# Editing a minibinder against a NusB/RsmB/TIM44 domain protein

The starting design is a helical minibinder of 74 residues that lays its second and third helices against a NusB/RsmB/TIM44 domain-containing protein from Erysipelotrichia. All structures and effects described here are computed from models of the interface, not measured.

Target sequence, possibly one domain of the protein: MSTNNTRNQNQILAMSCIYDYLTRVEMGEDIDVKALLERVCDAPFADIDTFVSEVFIKVVRNHEEIVAMLQANMNKWKFSRLNRIAQSILLLSVAHYRYVGEVDRSAVIDIAVRMAKRYLDNADYKFINAVLDNTL

Starting binder: MIDELLKEVEEGIKKAEEHPDLDLIKKLMKIEQDILFYFKENPEKATPEKLKKVKESIDKLMDLFKKKLQEEGQ

Modelled complex:
Amino acid sequence: MSTNNTRNQNQILAMSCIYDYLTRVEMGEDIDVKALLERVCDAPFADIDTFVSEVFIKVVRNHEEIVAMLQANMNKWKFSRLNRIAQSILLLSVAHYRYVGEVDRSAVIDIAVRMAKRYLDNADYKFINAVLDNTL
Amino acid sequence: MIDELLKEVEEGIKKAEEHPDLDLIKKLMKIEQDILFYFKENPEKATPEKLKKVKESIDKLMDLFKKKLQEEGQ
């Protein structure tokens, strides 16, 4: 059995890669995509689930465009001022639905809301739901 | 004031290393994000020593977060 990660585990790994990426960008560091994936996933690149590597690469390549899509649907809130876990969930969701594809809109939103309920404070999942409902 | 936040993160990481707790880890990650924002707005206060502490804390917090997520994903 080569599939040791569940779909949920891979969503969490992808979110974690994006979180680390955003942190490094804010610190002004140059981003080595392969090294970041290997470090966060604790595995050689060849052993990393293709969903994780593909969706993360789409976030990195389309970072500004995805932020612009999200920012357009956030009324008076600034994306840059959101909790970084929330930033990571939102970037993951847009990249998953629009850039990787082959997933239902409702499924992407459900995944995002479940992560928000678990890793953000109580009311924050409502914000995640509202932003994605308008963006996707 | 920023020194107090740096100390809180450092002490919190020691607690989380002994007894991993997702709520504590999430709180520390938020404080670390606030520290980075503060240094971005006040670069003259980001001494090499403080930046080193921030980078060490980020690495430790990411490791703790990943370990906790792996435990919950079982």

The binder's second helix reaches the target's Tyr19, Tyr119 and the stretch from Leu82 to Ile85. Its third helix runs along the target from Met27 to Ile12 and forms salt bridges with the target's Arg24 and Arg118. Each variant edits the best design so far, initially this one, and is compared with it.

## Glutamine 33 to threonine, aspartate 59 to glutamate, phenylalanine 65 to leucine

The binder's Gln33 hydrogen-bonds to the target backbone at Leu82 and Arg84. Its Asp59 pairs with target Arg24, and its Phe65 rests against target Met15 and Tyr119. What happens when all three change?

The variant is predicted to bind far worse and is dropped. The model cannot place the binder reliably, so neither the new contacts nor any one edit's share can be read.

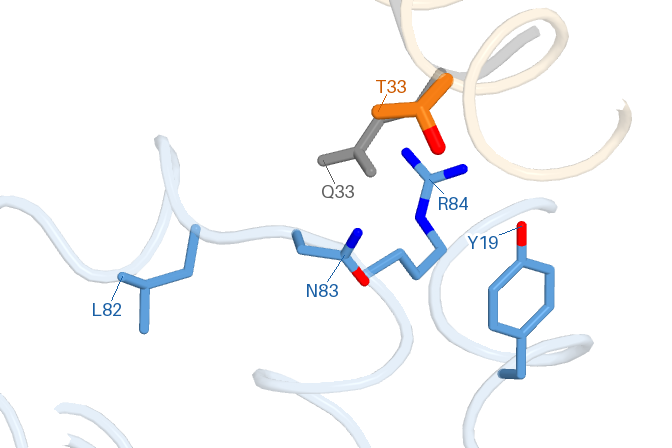
Glutamine 33 to threonine, with the old side chain gray, the new one orange, and target Tyr19, Leu82, Asn83 and Arg84 blue. Dashes in these pictures mark polar contacts in a single prediction; the text follows the consensus of the predictions, so the two can differ.

## Glutamine 33 to valine

Besides its hydrogen bonds, the binder's Gln33 lies against target Asn83 and Arg84. How does a small nonpolar side chain fare here?

The predicted effect is strongly negative. Valine still touches target Arg84 but has no polar group to offer the backbone, and losing those hydrogen bonds is the likely cost. Gln33 stays.

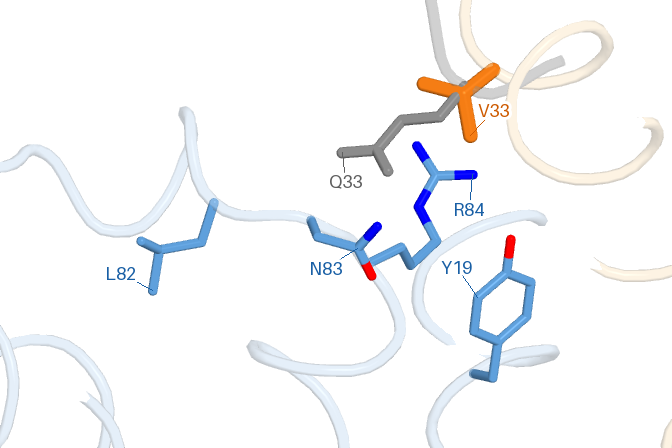
Glutamine 33 to valine, near target Tyr19, Leu82, Asn83 and Arg84.

## Phenylalanine 65 to leucine

The binder's Phe65 contacts target Met15 and Tyr119. What does exchanging it for leucine do?

The edit is predicted to be harmful. Leucine makes no lasting contact with the target, which suggests that the ring's reach and breadth matter beyond its hydrophobicity. Phe65 is kept.

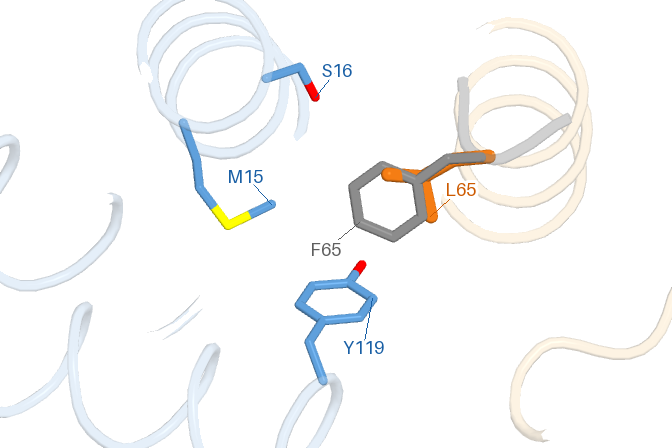
Phenylalanine 65 to leucine, beside target Met15, Ser16 and Tyr119.

## Leucine 22 to glutamine, leucine 69 to valine, glutamate 72 to glutamine

Both binder leucines touch target Tyr119, with Leu69 also reaching target Ile12, while the binder's Glu72 pairs with target Arg118. How does this set of edits compare?

It is predicted to bind worse and is set aside. The binder's Gln22 still meets target Tyr119, but the shorter Val69 retains only target Ile12. Its Gln72 trades the salt bridge for a neutral hydrogen bond to target Arg118. Either loss could contribute.

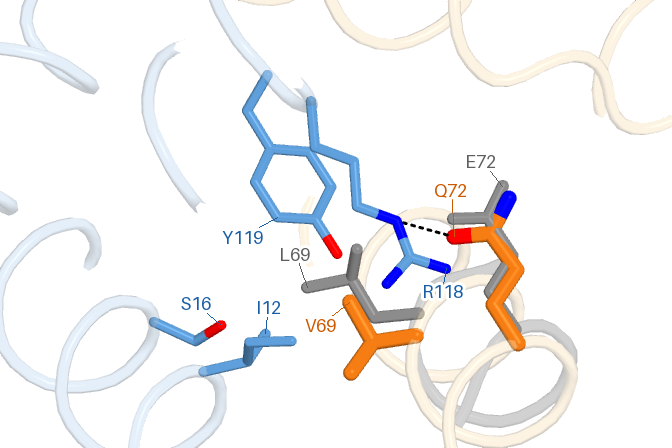
Leucine 69 to valine and glutamate 72 to glutamine, with target Ile12, Ser16, Arg118 and Tyr119.

## Glutamine 33 to glutamate, leucine 36 to aspartate, isoleucine 58 to histidine

The binder's Gln33 bonds to the target backbone, its Leu36 touches target Glu26 and Met27, and its Ile58 touches target Thr23 and Met27. What follows from these more polar replacements?

The combination is predicted to be very harmful and is discarded. New bonds do form: binder Glu33 to target Tyr19, binder Asp36 to target Arg84, and binder His58 to target Asp20. However, Glu33 keeps only the backbone bond to target Arg84, probably because a carboxylate cannot donate a hydrogen to the carbonyl of target Leu82. The edits' separate effects are unresolved here.

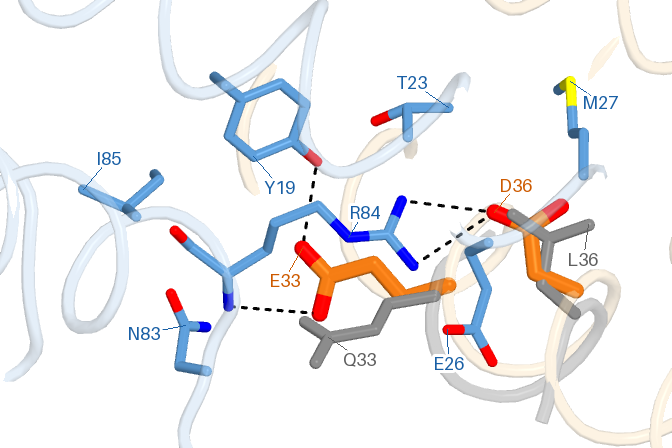
Glutamine 33 to glutamate and leucine 36 to aspartate, among target Tyr19, Glu26, Met27, Asn83 and Arg84.

## Isoleucine 58 to histidine

The binder's Ile58 sits against target Thr23 and Met27. What does histidine do by itself?

This variant is predicted to bind better and becomes the best design so far. Histidine keeps both contacts, reaches target Tyr19 and hydrogen-bonds to target Asp20. A ring that can both pack and bond seems to suit this partly polar patch, a benefit the accompanying edits apparently masked before.

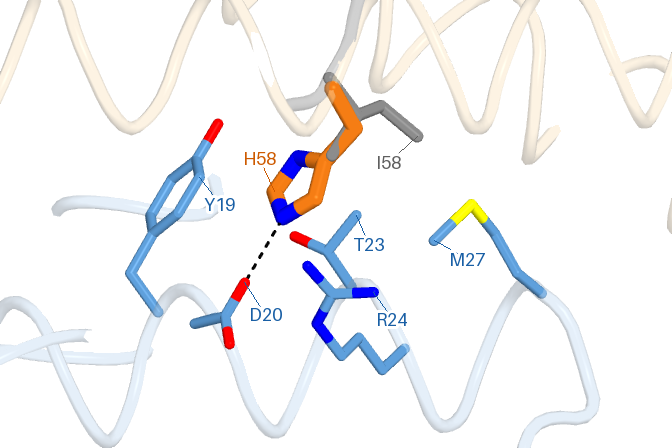
Isoleucine 58 to histidine, facing target Tyr19, Asp20, Thr23, Arg24 and Met27.

## Lysine 66 to isoleucine

The binder's Lys66 hydrogen-bonds to the backbone of target Arg39 and touches target Val40. What is the effect of a nonpolar replacement?

The edit is predicted to be harmless, but it brings no gain and is not adopted. Isoleucine loses the bond and keeps target Val40, while the binder's Met62 picks up target Ser16. This backbone bond appears dispensable.

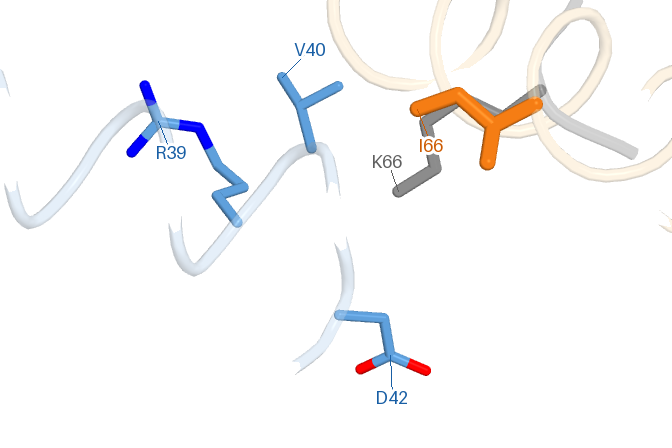
Lysine 66 to isoleucine, near target Arg39, Val40 and Asp42.

## Glutamine 33 to leucine, histidine 58 to asparagine, glutamate 72 to aspartate

In the binder, Gln33 holds the target backbone, His58 bonds to target Asp20 amid Tyr19, Thr23 and Met27, and Glu72 pairs with target Arg118. How do these replacements fare together?

Predicted binding is much worse, so none is kept. The binder's Leu33 cannot make the backbone bonds. Its Asn58 still bonds to target Asp20 but loses target Tyr19 and Met27, and its shorter Asp72 only grazes target Arg118. All three may contribute.

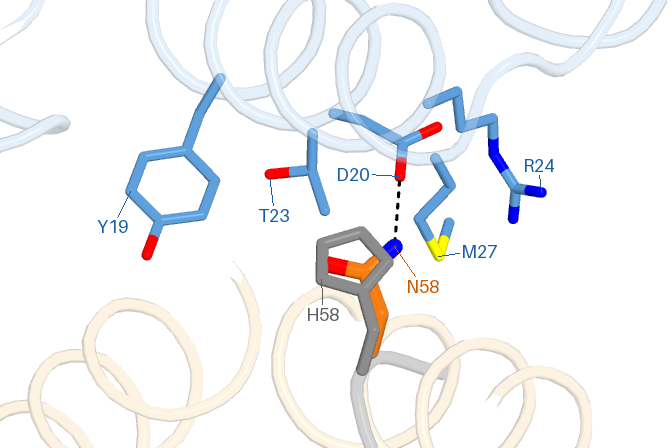
Histidine 58 to asparagine, with target Tyr19, Asp20, Thr23, Arg24 and Met27.

## Leucine 22 to glutamate, methionine 29 to leucine, aspartate 59 to glutamate

The binder's Leu22 touches target Tyr119, its Met29 spans target Tyr19 and Ile85, and its Asp59 pairs with target Arg24. What is the net result of changing them?

The predicted effect is negative, and the variant is dropped. The binder's Glu59 preserves its salt bridge and Glu22 gains one with target Arg118. But Glu22 leaves target Tyr119 and Leu29 misses target Ile85, so lost packing may outweigh the added charge pair.

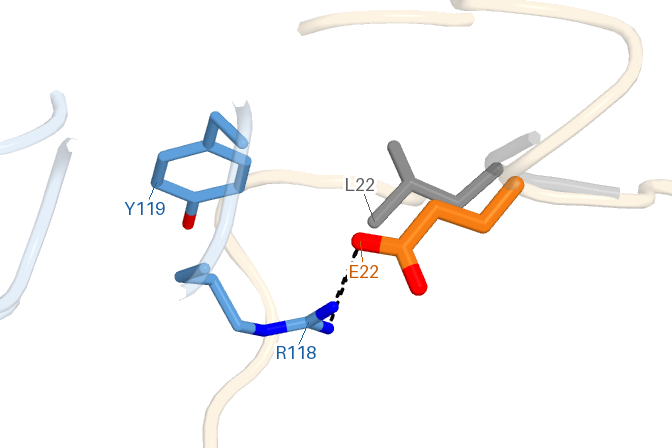
Leucine 22 to glutamate, beside target Arg118 and Tyr119.

## Glutamine 33 to tyrosine

The binder's Gln33 bonds to the backbone of target Leu82 and Arg84. What happens with a larger side chain that can also hydrogen-bond?

Tyrosine is predicted to be very harmful, and Gln33 remains. The new side chain bonds to the backbone of target Ser80 and Leu82 but not Arg84, and contacts shift as far away as the end of the binder's third helix. The placement of the bonds probably matters more than their mere presence.

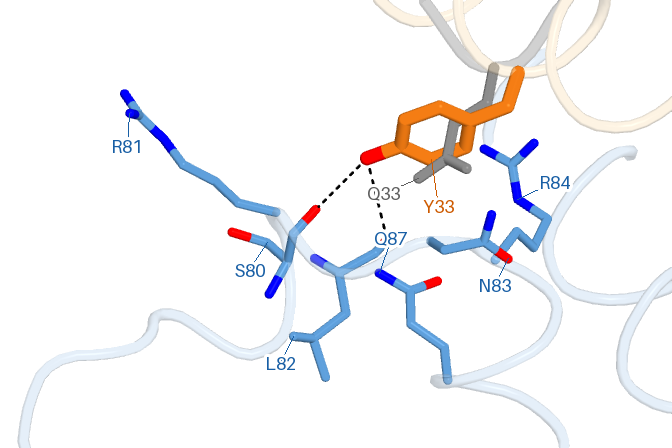
Glutamine 33 to tyrosine, along target Ser80 to Arg84 and Gln87.

## Phenylalanine 37 to glutamine

In the best design so far, the binder's Phe37 leans on target Arg81. How does glutamine compare?

The predicted effect is neutral, and the edit is not carried forward. Glutamine only brushes target Glu26 and Ser80, and the binder's Leu36 loses target Glu26. The ring's contact seems to add little.

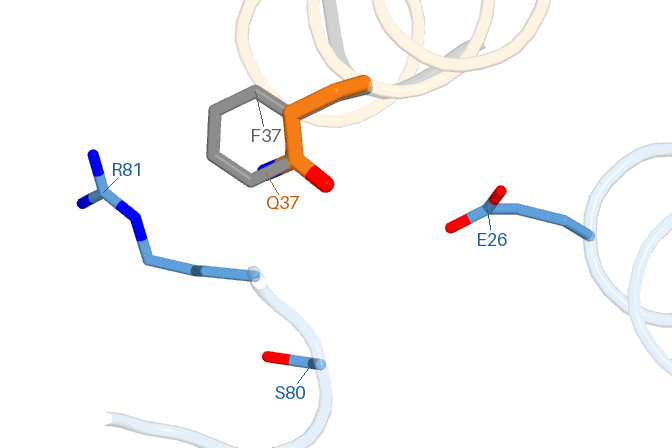
Phenylalanine 37 to glutamine, near target Glu26, Ser80 and Arg81.

## Methionine 29 to isoleucine, glutamine 33 to tryptophan, lysine 40 to histidine

The binder's Met29 touches target Tyr19 and Ile85, its Gln33 bonds to the target backbone, and its Lys40 just reaches target Glu26. What comes of editing all three?

This variant is predicted to bind far worse and is discarded. The binder's Ile29 keeps both partners, and His40 bonds to target Glu26. Its Trp33 bonds to the backbone of target Leu82 but not Arg84, making it the likeliest cause, though this variant cannot establish that.

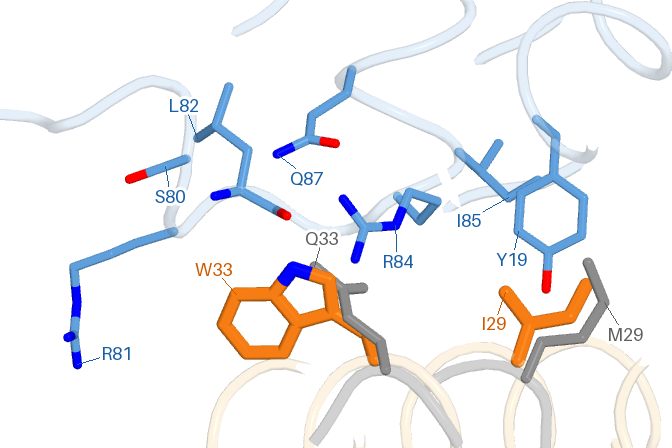
Glutamine 33 to tryptophan and methionine 29 to isoleucine, with target Tyr19, Arg81, Leu82, Arg84 and Ile85.

## Lysine 55 to arginine, methionine 62 to leucine, lysine 66 to isoleucine

The binder's Lys55 now touches target Met27 and pairs with target Glu29. Its Met62 meets target Tyr19 and Asp20, and its Lys66 meets target Arg39 and Val40. How does the third helix respond?

Together the edits are predicted to be helpful, and all three enter the best design so far. The binder's Arg55 keeps the lysine's partners, though it nears the similarly charged target Arg24. Binder Leu62 touches target Asp20, Ile66 moves to target Ser16, and Phe65 gains target Ile85.

The helix may sit more snugly, but other contacts vanish, including binder His58 with target Met27, so the contacts do not clearly explain the gain. No single edit can be credited.

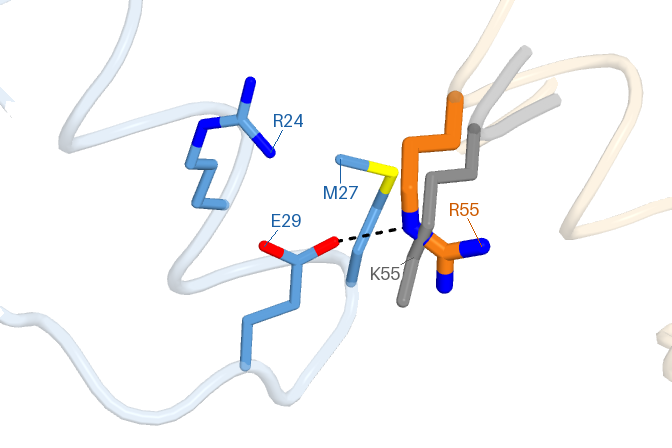
Lysine 55 to arginine, with target Arg24, Met27 and Glu29.

## Lysine 26 to leucine

The binder's Lys26 lies against target Tyr119. Does its charge matter?

Predicted binding is essentially unchanged, and Lys26 stays. Leucine touches the same tyrosine, suggesting that a hydrocarbon stretch is enough. The binder's Phe65 loses target Ile85 without evident net cost.

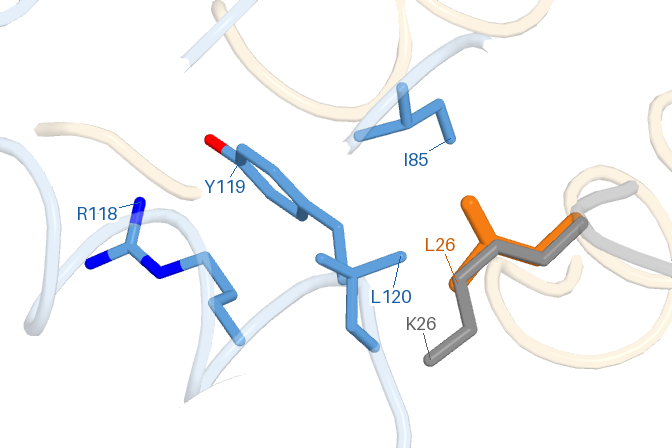
Lysine 26 to leucine, near target Ile85, Arg118, Tyr119 and Leu120.

## Methionine 29 to lysine

The binder's Met29 bridges target Tyr19 and Ile85. How does another long, flexible side chain do?

The edit is predicted to be harmful and is not kept. Lysine retains target Tyr19 but loses Ile85, probably because a charged tip is a poor match for that nonpolar surface.

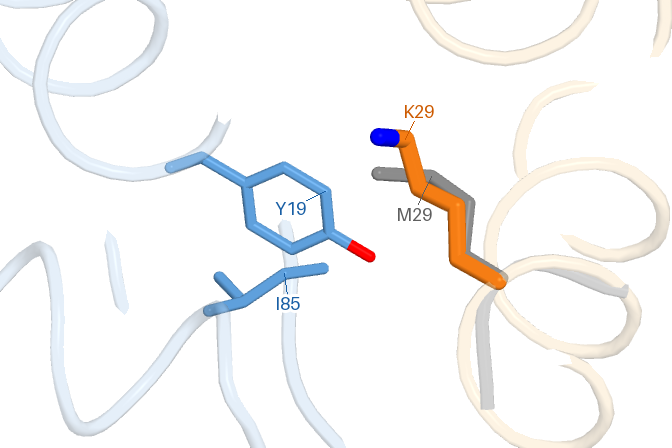
Methionine 29 to lysine, beside target Tyr19 and Ile85.

## Alanine 16 to valine

Ala16, in the binder's first helix, has no regular contact with the target. What does added bulk do there?

It is predicted to be harmless, with no gain, so Ala16 remains. Valine also stays clear of the target. The salt bridge from binder Glu72 to target Arg118 disappears, hinting that it is not essential.

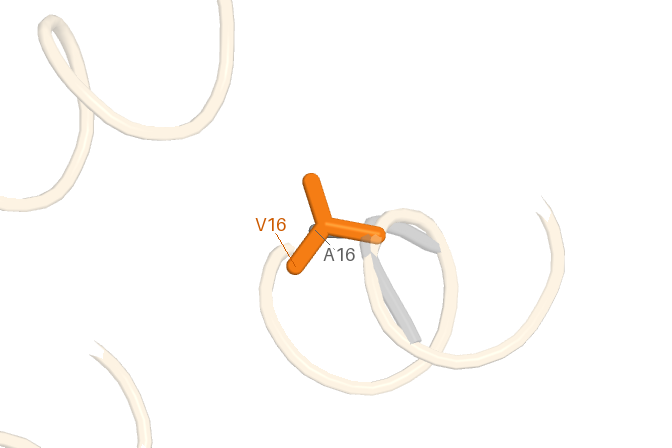
Alanine 16 to valine, with no target residue close enough to draw.

## Methionine 29 to tyrosine

The binder's Met29 contacts target Tyr19 and Ile85. What if an aromatic ring takes its place?

The predicted effect is strongly negative, so Met29 is retained. Like lysine and leucine, tyrosine keeps target Tyr19 but misses Ile85. Its rigid ring likely cannot follow methionine's path between them.

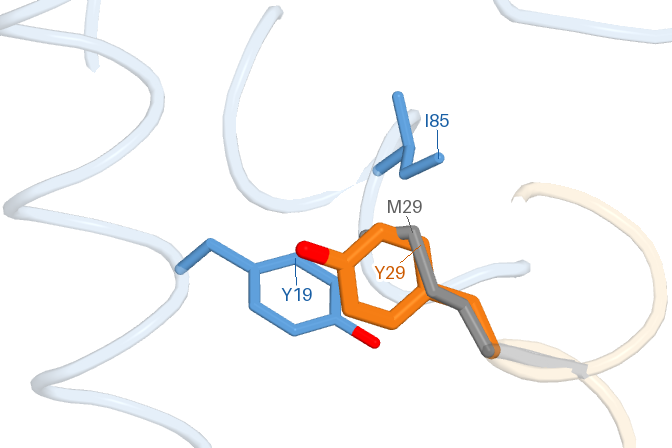
Methionine 29 to tyrosine, beside target Tyr19 and Ile85.

## Phenylalanine 37 to glutamine, leucine 51 to methionine, leucine 69 to glutamate

The binder's Phe37 touches target Arg81, its Leu51 has no consistent partner on the target, and its Leu69 touches target Ile12 and Tyr119. How does this combination fare?

It is predicted to bind far worse and is dropped. The binder adopts a different pose, in which none of the new residues holds a target contact. Since the edit at 37 was neutral on an earlier design, suspicion falls on the charge at the nonpolar site of 69, although the edit at 51 cannot be excluded.

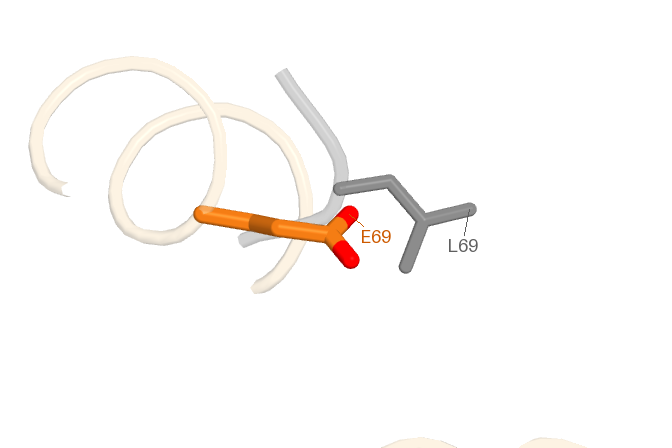
Leucine 69 to glutamate, with the old binder laid onto the new pose and no target residue close enough to draw.

## Glutamine 33 to tryptophan

The binder's Gln33 still bonds to the backbone of target Leu82 and Arg84. What does tryptophan do alone?

The edit is predicted to be very harmful and is not adopted. Tryptophan spreads across target Arg81 to Arg84 but bonds only to Leu82. Broader contact apparently cannot replace the glutamine amide, which both donates and accepts hydrogen bonds.

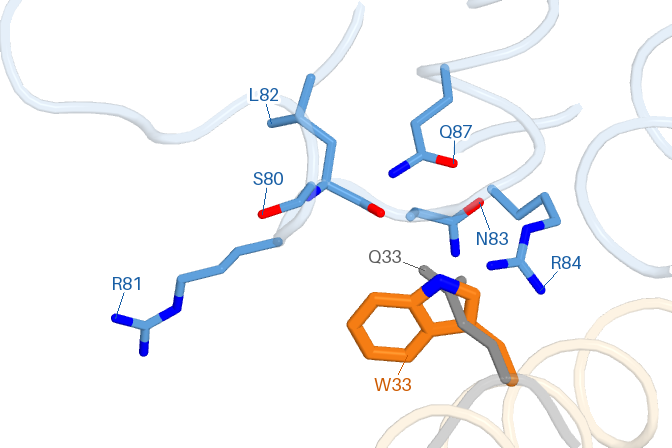
Glutamine 33 to tryptophan, along target Ser80 to Arg84 and Gln87.

## What this target wants from a binder

The best design overall carries isoleucine 58 to histidine, lysine 55 to arginine, methionine 62 to leucine and lysine 66 to isoleucine. It is predicted to bind far better than the start, with a confidently modelled interface.

Final binder: MIDELLKEVEEGIKKAEEHPDLDLIKKLMKIEQDILFYFKENPEKATPEKLKKVRESHDKLLDLFIKKLQEEGQ

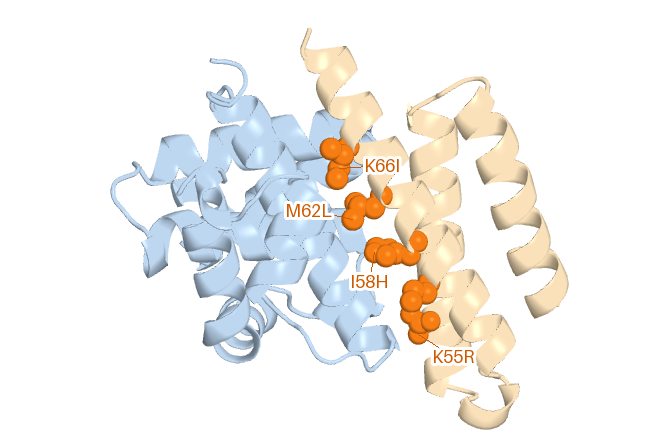
The final complex, with the target pale blue, the binder pale orange and the side chains that differ from the start as orange spheres.

On the binder's second helix, the predictions favor glutamine at 33, bonded to the backbone of both target Leu82 and Arg84. No replacement reproduces that arrangement, and every variant carrying one is predicted to bind far worse. They also favor flexible, nonpolar methionine at 29, reaching target Tyr19 and Ile85.

On the third helix, they favor histidine at 58, bonded to target Asp20, and phenylalanine at 65, against target Met15. Arginine at 55, leucine at 62 and isoleucine at 66 are supported as a group. Leucine at 69, against target Ile12 and Tyr119, looks worth keeping, though it is only ever edited alongside other positions. Binder positions 16, 26 and 37 tolerate the replacements tried.

The predictions argue against replacing the binder's Gln33, putting lysine or tyrosine at 29, shrinking 65 to leucine and, less certainly, trading nonpolar contacts for new charges.